Researcher: The target is the 3-phenylpropionate/trans-cinnamate dioxygenase ferredoxin subunit from Hyphomicrobiales.

Target sequence: MTVQGEWVAACKTAALKPEEALRLDHRGRTFVVICSPEGEYFAIDGHCSHEKVHLADGIVDGDIIECPKHFGTFDYRTGESRALPACVDLRAYEVKLDGDTVFVKI

Starting minibinder: SVEEYAREIRRAFDIAIEYMKGHEEDPAARRLLEALEIYRDYFKHLVGRGASRRILRKLARNTYKKLRDIIDEHGAEEYAKYANRFKELAEQ

Computed backbone of the complex, before any changes:
Amino acid sequence: MTVQGEWVAACKTAALKPEEALRLDHRGRTFVVICSPEGEYFAIDGHCSHEKVHLADGIVDGDIIECPKHFGTFDYRTGESRALPACVDLRAYEVKLDGDTVFVKI
Amino acid sequence: SVEEYAREIRRAFDIAIEYMKGHEEDPAARRLLEALEIYRDYFKHLVGRGASRRILRKLARNTYKKLRDIIDEHGAEEYAKYANRFKELAEQ
Repeated sequence: MTVQGEWVAACKTAALKPEEALRLDHRGRTFVVICSPEGEYFAIDGHCSHEKVHLADGIVDGDIIECPKHFGTFDYRTGESRALPACVDLRAYEVKLDGDTVFVKI
Repeated sequence: SVEEYAREIRRAFDIAIEYMKGHEEDPAARRLLEALEIYRDYFKHLVGRGASRRILRKLARNTYKKLRDIIDEHGAEEYAKYANRFKELAEQ
């Protein structure tokens, strides 16, 4: 049985500029929403290893986001862990724009 | 130069951290100190791997945003000048 996702409003487009990341919390879970250098929006799980450090606090550079504490890097389009240190892949979530609002399917 | 820019960022961390350590009885200062130490360590990591000025500028911007969020959360405007320094650096 497949659980249907829910579209959750994350932010206005004006609140998330290229190469920026923003924290989204929903029902006890946390996510990072990222605007690429090209102006596209993506969403992945918000924690890289420990619940106390959030990826929204990290740096977006090209197609990766880097954890500010453990320096793990992830492809934010897919959630794939990239370079060392080795990390568990993150789940990526579907994103859409509706007007000037960014939605994430959780 | 990137080296001069990095020295200014390091100085901003040193000054802010020293000040917050002098005010650790204030919960806002403890929260600010914790964030400053995380970002200062990240800064050292980035410098150690030869990060560009562009990347260091993003570090400064993220530091500013985090400190600003903590200041807003606690109504702790007395510490704003330490956050504002990182905003200034992010604009260079």

Modeller: All structures and outcomes here are computed predictions, untested by experiment.

Researcher: With the starting design as the reference, is the binder swap K58I likely to hurt the interaction?

Modeller: Yes, it is predicted to hurt badly. Lys58, on the binder's third helix, forms a salt bridge with target Glu19, lies against Ile59 and hydrogen-bonds to the Val60 backbone. Isoleucine can make neither polar contact, which may be why the mutant has no reliable placement on the target.

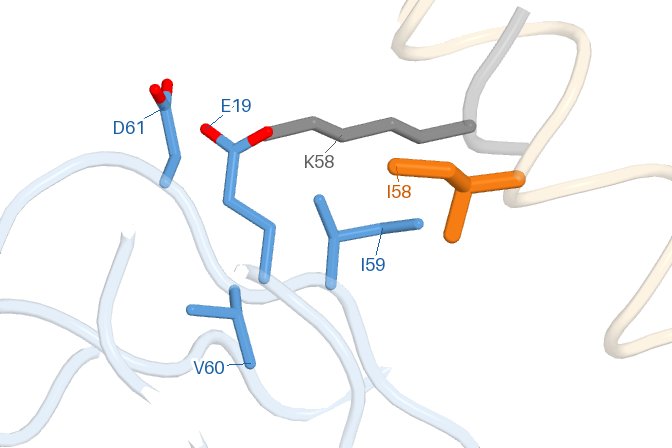
K58I is shown with the old side chain gray, the new one orange, and target Glu19, Ile59, Val60 and Asp61 blue. Dashes in these pictures mark polar contacts in a single prediction; the text follows the consensus of the predictions, so the two can differ.

Researcher: Should I expect K58R+N62G to leave binding intact, or change it?

Modeller: Expect a large change for the worse. The Lys58 contacts and binder Asn62's hydrogen bond to the target's Gly58 backbone give way to an uncertain complex. Arginine keeps the charge but alters the shape, and glycine may loosen the helix, so either swap could be responsible.

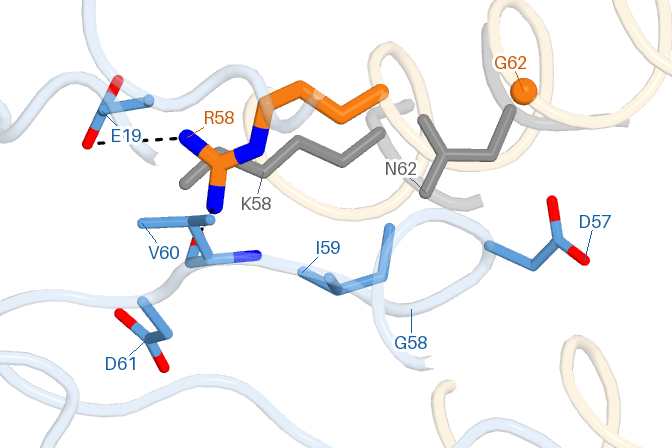
K58R+N62G is shown with target Glu19 and Asp57 through Asp61.

Researcher: Is Y42E beneficial, detrimental or neutral?

Modeller: Strongly detrimental, as modelled. Tyr42, on the binder's second helix, rests against target Ile59, Glu66, Pro68 and Phe71 and hydrogen-bonds to Glu66. The mutant cannot be placed confidently, plausibly because it brings a negative charge to a largely nonpolar patch beside another glutamate.

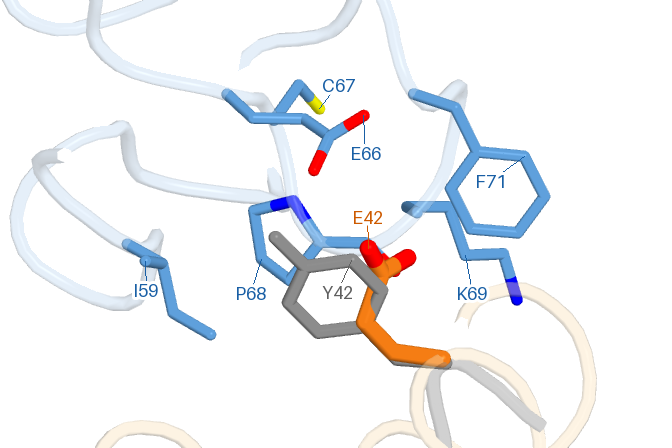
Y42E is overlaid on the reference near target Ile59, Glu66, Pro68 and Phe71.

Researcher: Does K66R sacrifice binding strength?

Modeller: No, predicted strength is about preserved. On the binder's third helix, arginine keeps lysine's salt bridge to target Asp57, though not its packing there. Binder Arg61 also gains a bridge to target Glu20. With no clear advantage, the reference stays.

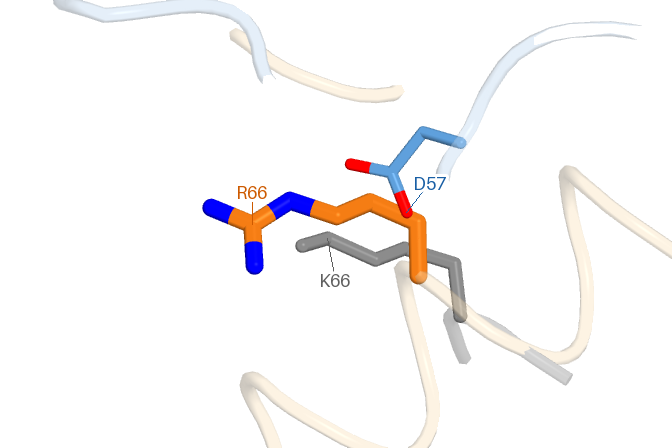
K66R is shown with target Asp57.

Researcher: Should K58I+K66H be avoided?

Modeller: Yes, predicted binding drops sharply. The swaps remove the lysines that pair with target Glu19 and Asp57, and no dependable complex emerges. K58I is already very damaging alone, so this says little about histidine.

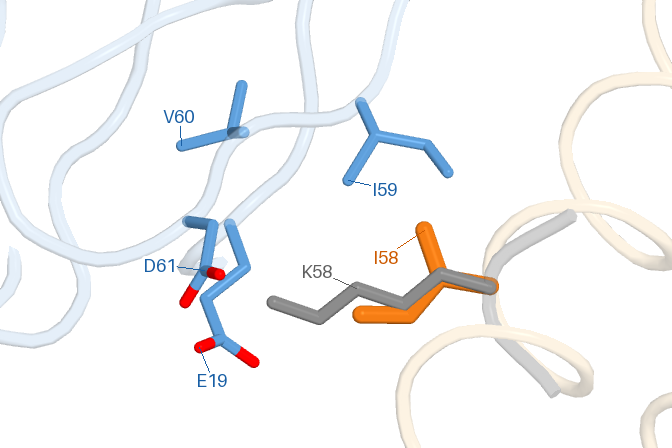
K58I is shown with target Glu19, Ile59, Val60 and Asp61.

Researcher: Is the Y42F+R49F mutant a weaker or stronger partner?

Modeller: Weaker, the prediction suggests. Binder Tyr42 and Arg49 both reach target Glu66 from the second helix, through a hydrogen bond and a salt bridge. Phenylalanine offers neither. Losing both may be the cost, but the new placement is uncertain and the swaps cannot be separated.

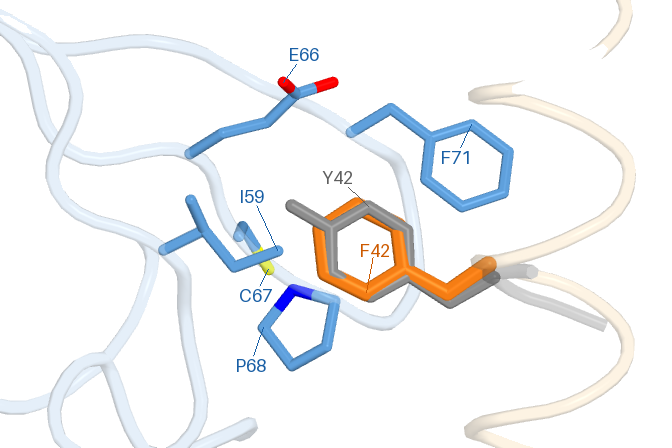
Y42F is shown with target Ile59, Glu66, Pro68 and Phe71.

Researcher: Is Y42Q likely to hurt the interaction?

Modeller: No, the modelled interaction stays much the same. Glutamine gives up the contact with target Ile59 but still hydrogen-bonds to Glu66 and touches Pro68 and Phe71. It resembles glutamate in size, which points to charge as the trouble with Y42E. The reference keeps tyrosine.

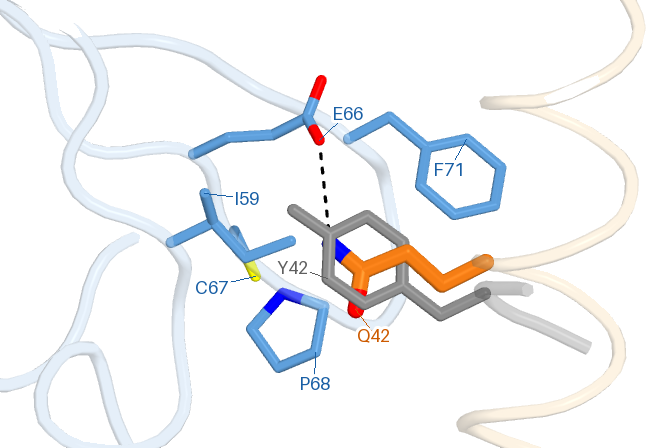
Y42Q is shown with target Ile59, Glu66, Pro68 and Phe71.

Researcher: Does K65L leave binding intact, or change it?

Modeller: It is expected to leave it intact. Binder Lys65, on the third helix, only grazes target Glu20, and leucine makes no lasting contact, so there seems little to lose. Binder Arg61 picks up a salt bridge to Glu20. The swap is not kept.

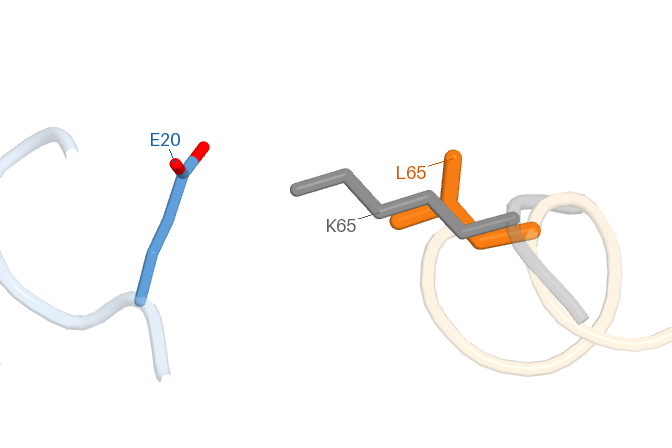
K65L is shown with target Glu20.

Researcher: Choose one label for N62K: beneficial, detrimental or neutral.

Modeller: Beneficial, by prediction. Asparagine hydrogen-bonds to the backbone of target Gly58, while lysine reaches the backbones of both Ala56 and Gly58 and lies against Asp57. Its longer reach may explain the gain, along with a new hydrogen bond from binder His45 to target Glu66. This mutant becomes the reference.

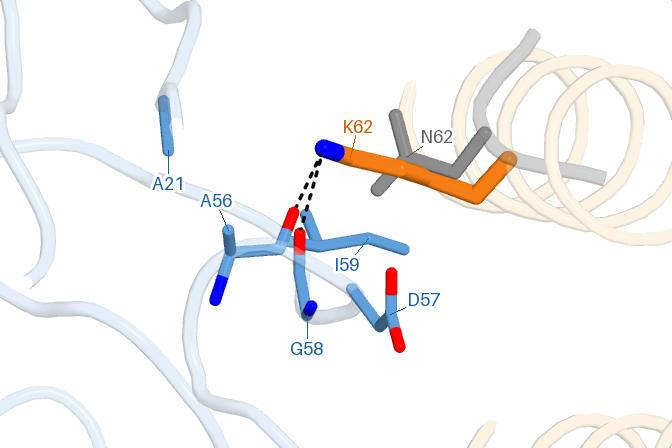
N62K is shown with target Ala56, Asp57, Gly58 and Ile59.

Researcher: Does K66I sacrifice binding strength?

Modeller: Yes, computed strength falls. Binder Lys66 both touches and forms a salt bridge with target Asp57, which the uncharged isoleucine scarcely reaches. Binder Ile38 also leaves target Pro68. New contacts from binder Tyr39, Arg49 and Ile55 to target Pro68, Asp61 and Ile59, respectively, apparently do not compensate.

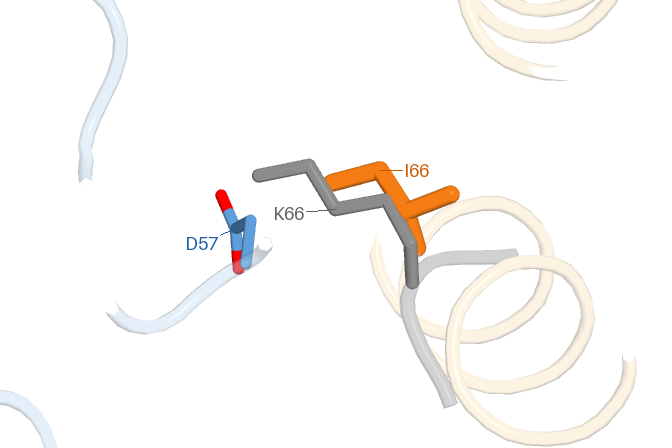
K66I is shown with target Asp57.

Researcher: Should Y42M be avoided?

Modeller: Not necessarily; it is predicted to be neutral. Methionine covers target Ile59, Glu66, Pro68 and Phe71 as tyrosine does, without the hydrogen bond, and binder Lys58 gains a salt bridge to target Asp61. Neither the ring nor its hydroxyl seems essential, though the reference retains Tyr42.

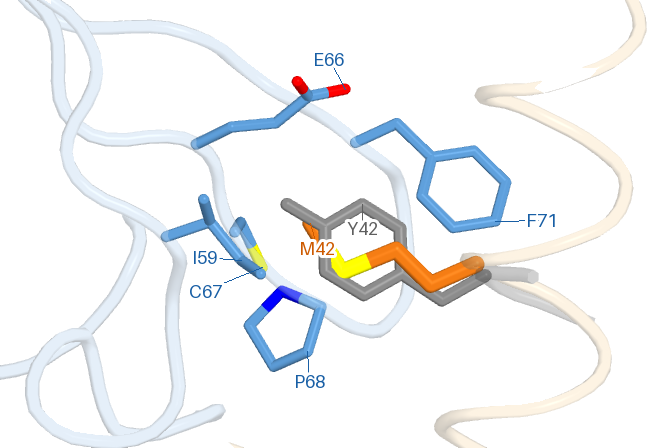
Y42M is shown with target Ile59, Glu66, Pro68 and Phe71.

Researcher: Is the R54D mutant a weaker or stronger partner?

Modeller: Apparently neither, as modelled. Arg54, on the binder's third helix, forms salt bridges with target Glu19 and Asp61, whereas aspartate holds no steady contact. Those bridges seem dispensable, although the contacts do not show why. The reference is unchanged.

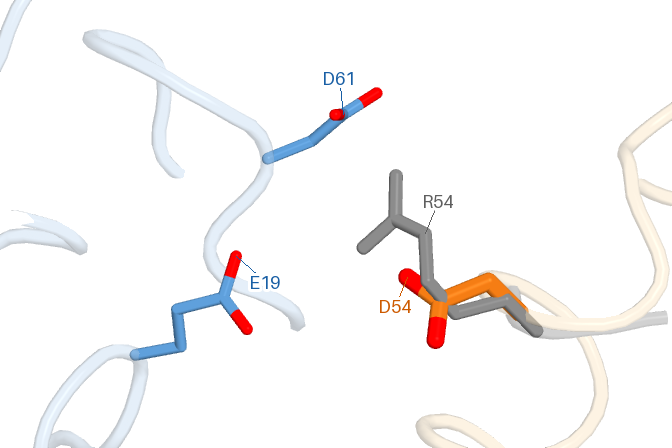
R54D is shown with target Glu19 and Asp61.

Researcher: Is R54Y+K62Y likely to hurt the interaction?

Modeller: Yes, the predicted harm is large. The swaps replace binder Arg54 with its salt bridges and Lys62 with its bonds to the target backbone, leaving no trustworthy pose. Since position 54 tolerates aspartate, a bulky ring at 62 is a suspect, but neither tyrosine is examined alone.

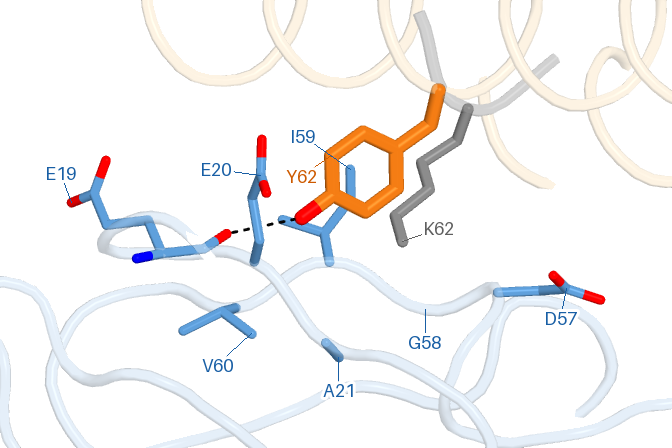
K62Y is shown with target Glu19 through Ala21 and Asp57 through Val60.

Researcher: Should I expect I9V to leave binding intact, or change it?

Modeller: Expect it to stay intact. Position 9 is on the binder's first helix, where neither side chain steadily touches the target. Binder Arg54 loses its bridge to target Asp61, again with no evident cost. The swap is not carried forward.

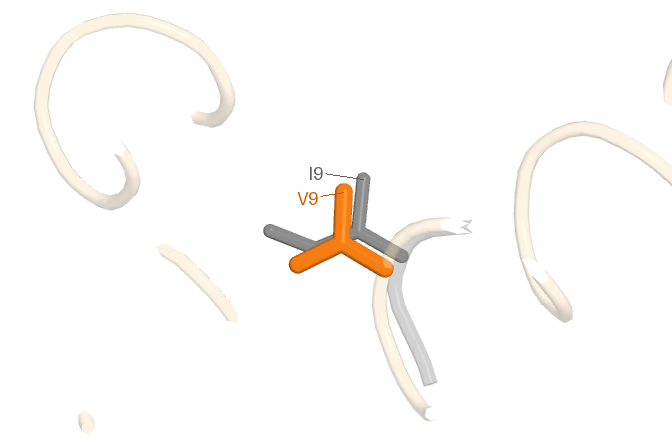
I9V is shown with no target residue near enough to draw.

Researcher: On the reference carrying Lys62, is K66R beneficial, detrimental or neutral?

Modeller: Detrimental, in this prediction. Binder Lys66's packing and salt bridge with target Asp57 disappear, and arginine finds no stable partner. The same swap keeps the bridge and is neutral alongside binder Asn62, so actually pairing with Asp57 seems to matter more than simply carrying a positive charge.

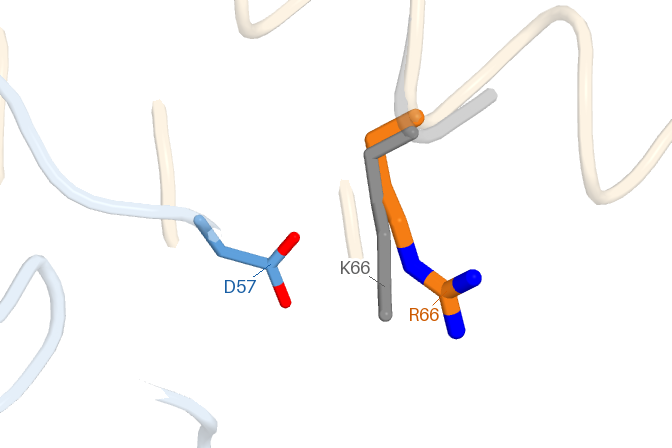
K66R is shown with target Asp57.

Researcher: Does D14E+K62N sacrifice binding strength?

Modeller: Yes, modelled strength is lost. Binder position 62 returns to bonding only with the target's Gly58 backbone, and binder Ile38 comes away from target Pro68. Position 14, on the binder's first helix, has no steady target contact either way, so undoing N62K is the likelier cause.

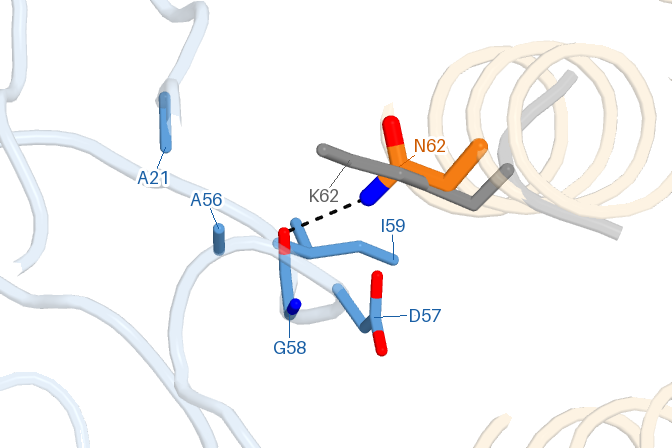
K62N is shown with target Ala56, Asp57, Gly58 and Ile59.

Researcher: Should K62V be avoided?

Modeller: No, it boosts predicted binding and becomes the reference. Valine trades lysine's contacts with target Ala56, Asp57 and Gly58 for packing against Ile59. Binder Lys58 gains a bridge to target Asp61, while binder His45 and Arg54 lose their links to target Glu66 and Glu19, respectively. A compact nonpolar contact may be worth more here than hydrogen bonds that compete with water.

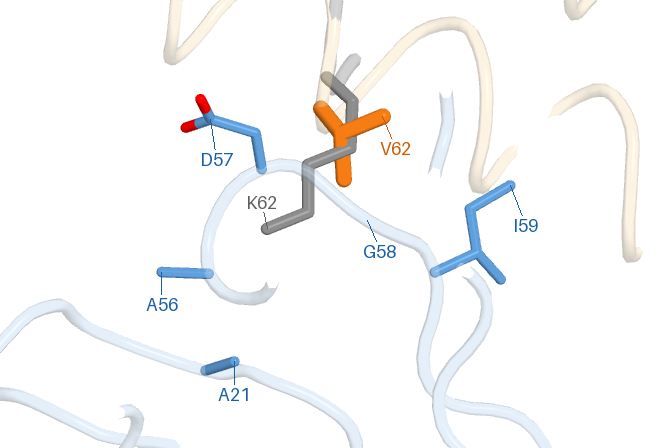
K62V is shown with target Ala56, Asp57, Gly58 and Ile59.

Researcher: Is the F13L+F43L mutant a weaker or stronger partner?

Modeller: Stronger, the prediction suggests, and both swaps join the reference. Positions 13 and 43, on the binder's first and second helices, make no sustained target contact before or after, so the contacts do not explain the gain. The binder's own packing may change, but neither swap can be credited alone.

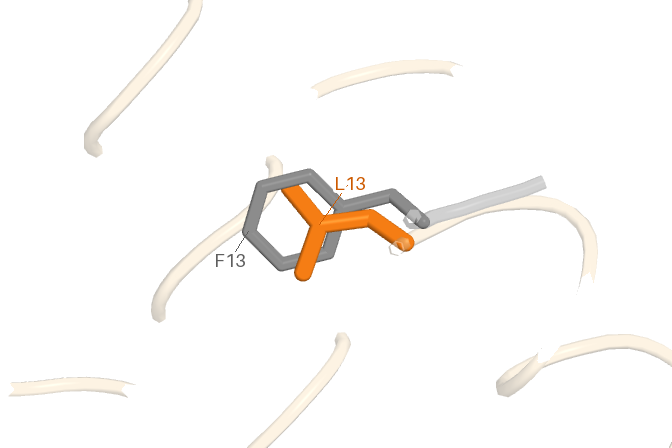
F13L is shown with no target residue near enough to draw.

Researcher: Which design is best overall?

Modeller: The one carrying F13L+F43L+N62V relative to the start, which it far outranks in the predictions.

Final sequence: SVEEYAREIRRALDIAIEYMKGHEEDPAARRLLEALEIYRDYLKHLVGRGASRRILRKLARVTYKKLRDIIDEHGAEEYAKYANRFKELAEQ

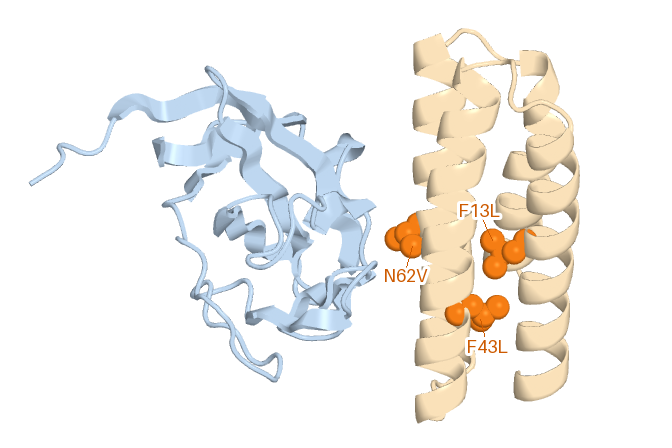
The final complex is shown with the target pale blue, the binder pale orange, and side chains that differ from the start as orange spheres.

Researcher: What does this target want from a binder?

Modeller: The predictions favor second and third helices that cover the target's nonpolar Ile59, Pro68 and Phe71 while pairing positive charges with the surrounding acids. They favor lysine at binder position 58, reaching target Glu19, Asp61 and the Val60 backbone, and at 66, paired with target Asp57. Position 42 suits an uncharged side chain that reaches Pro68 and Phe71, whether tyrosine, glutamine or methionine. At 62, valine ranks above lysine and lysine above asparagine, although valine's contact with Ile59 is not evident in the final complex. The leucines at 13 and 43 are favored as a pair.

Binder Ile38, Tyr39, His45, Arg49 and Ile55 also line the interface, but their individual worth is untested. Positions 9, 54 and 65 tolerate the single swaps tried. The predictions argue against isoleucine at 58 or 66, glutamate at 42, and arginine at 66 alongside Lys62. They also disfavor K58R+N62G, Y42F+R49F and R54Y+K62Y, without showing which swap in each pair is responsible.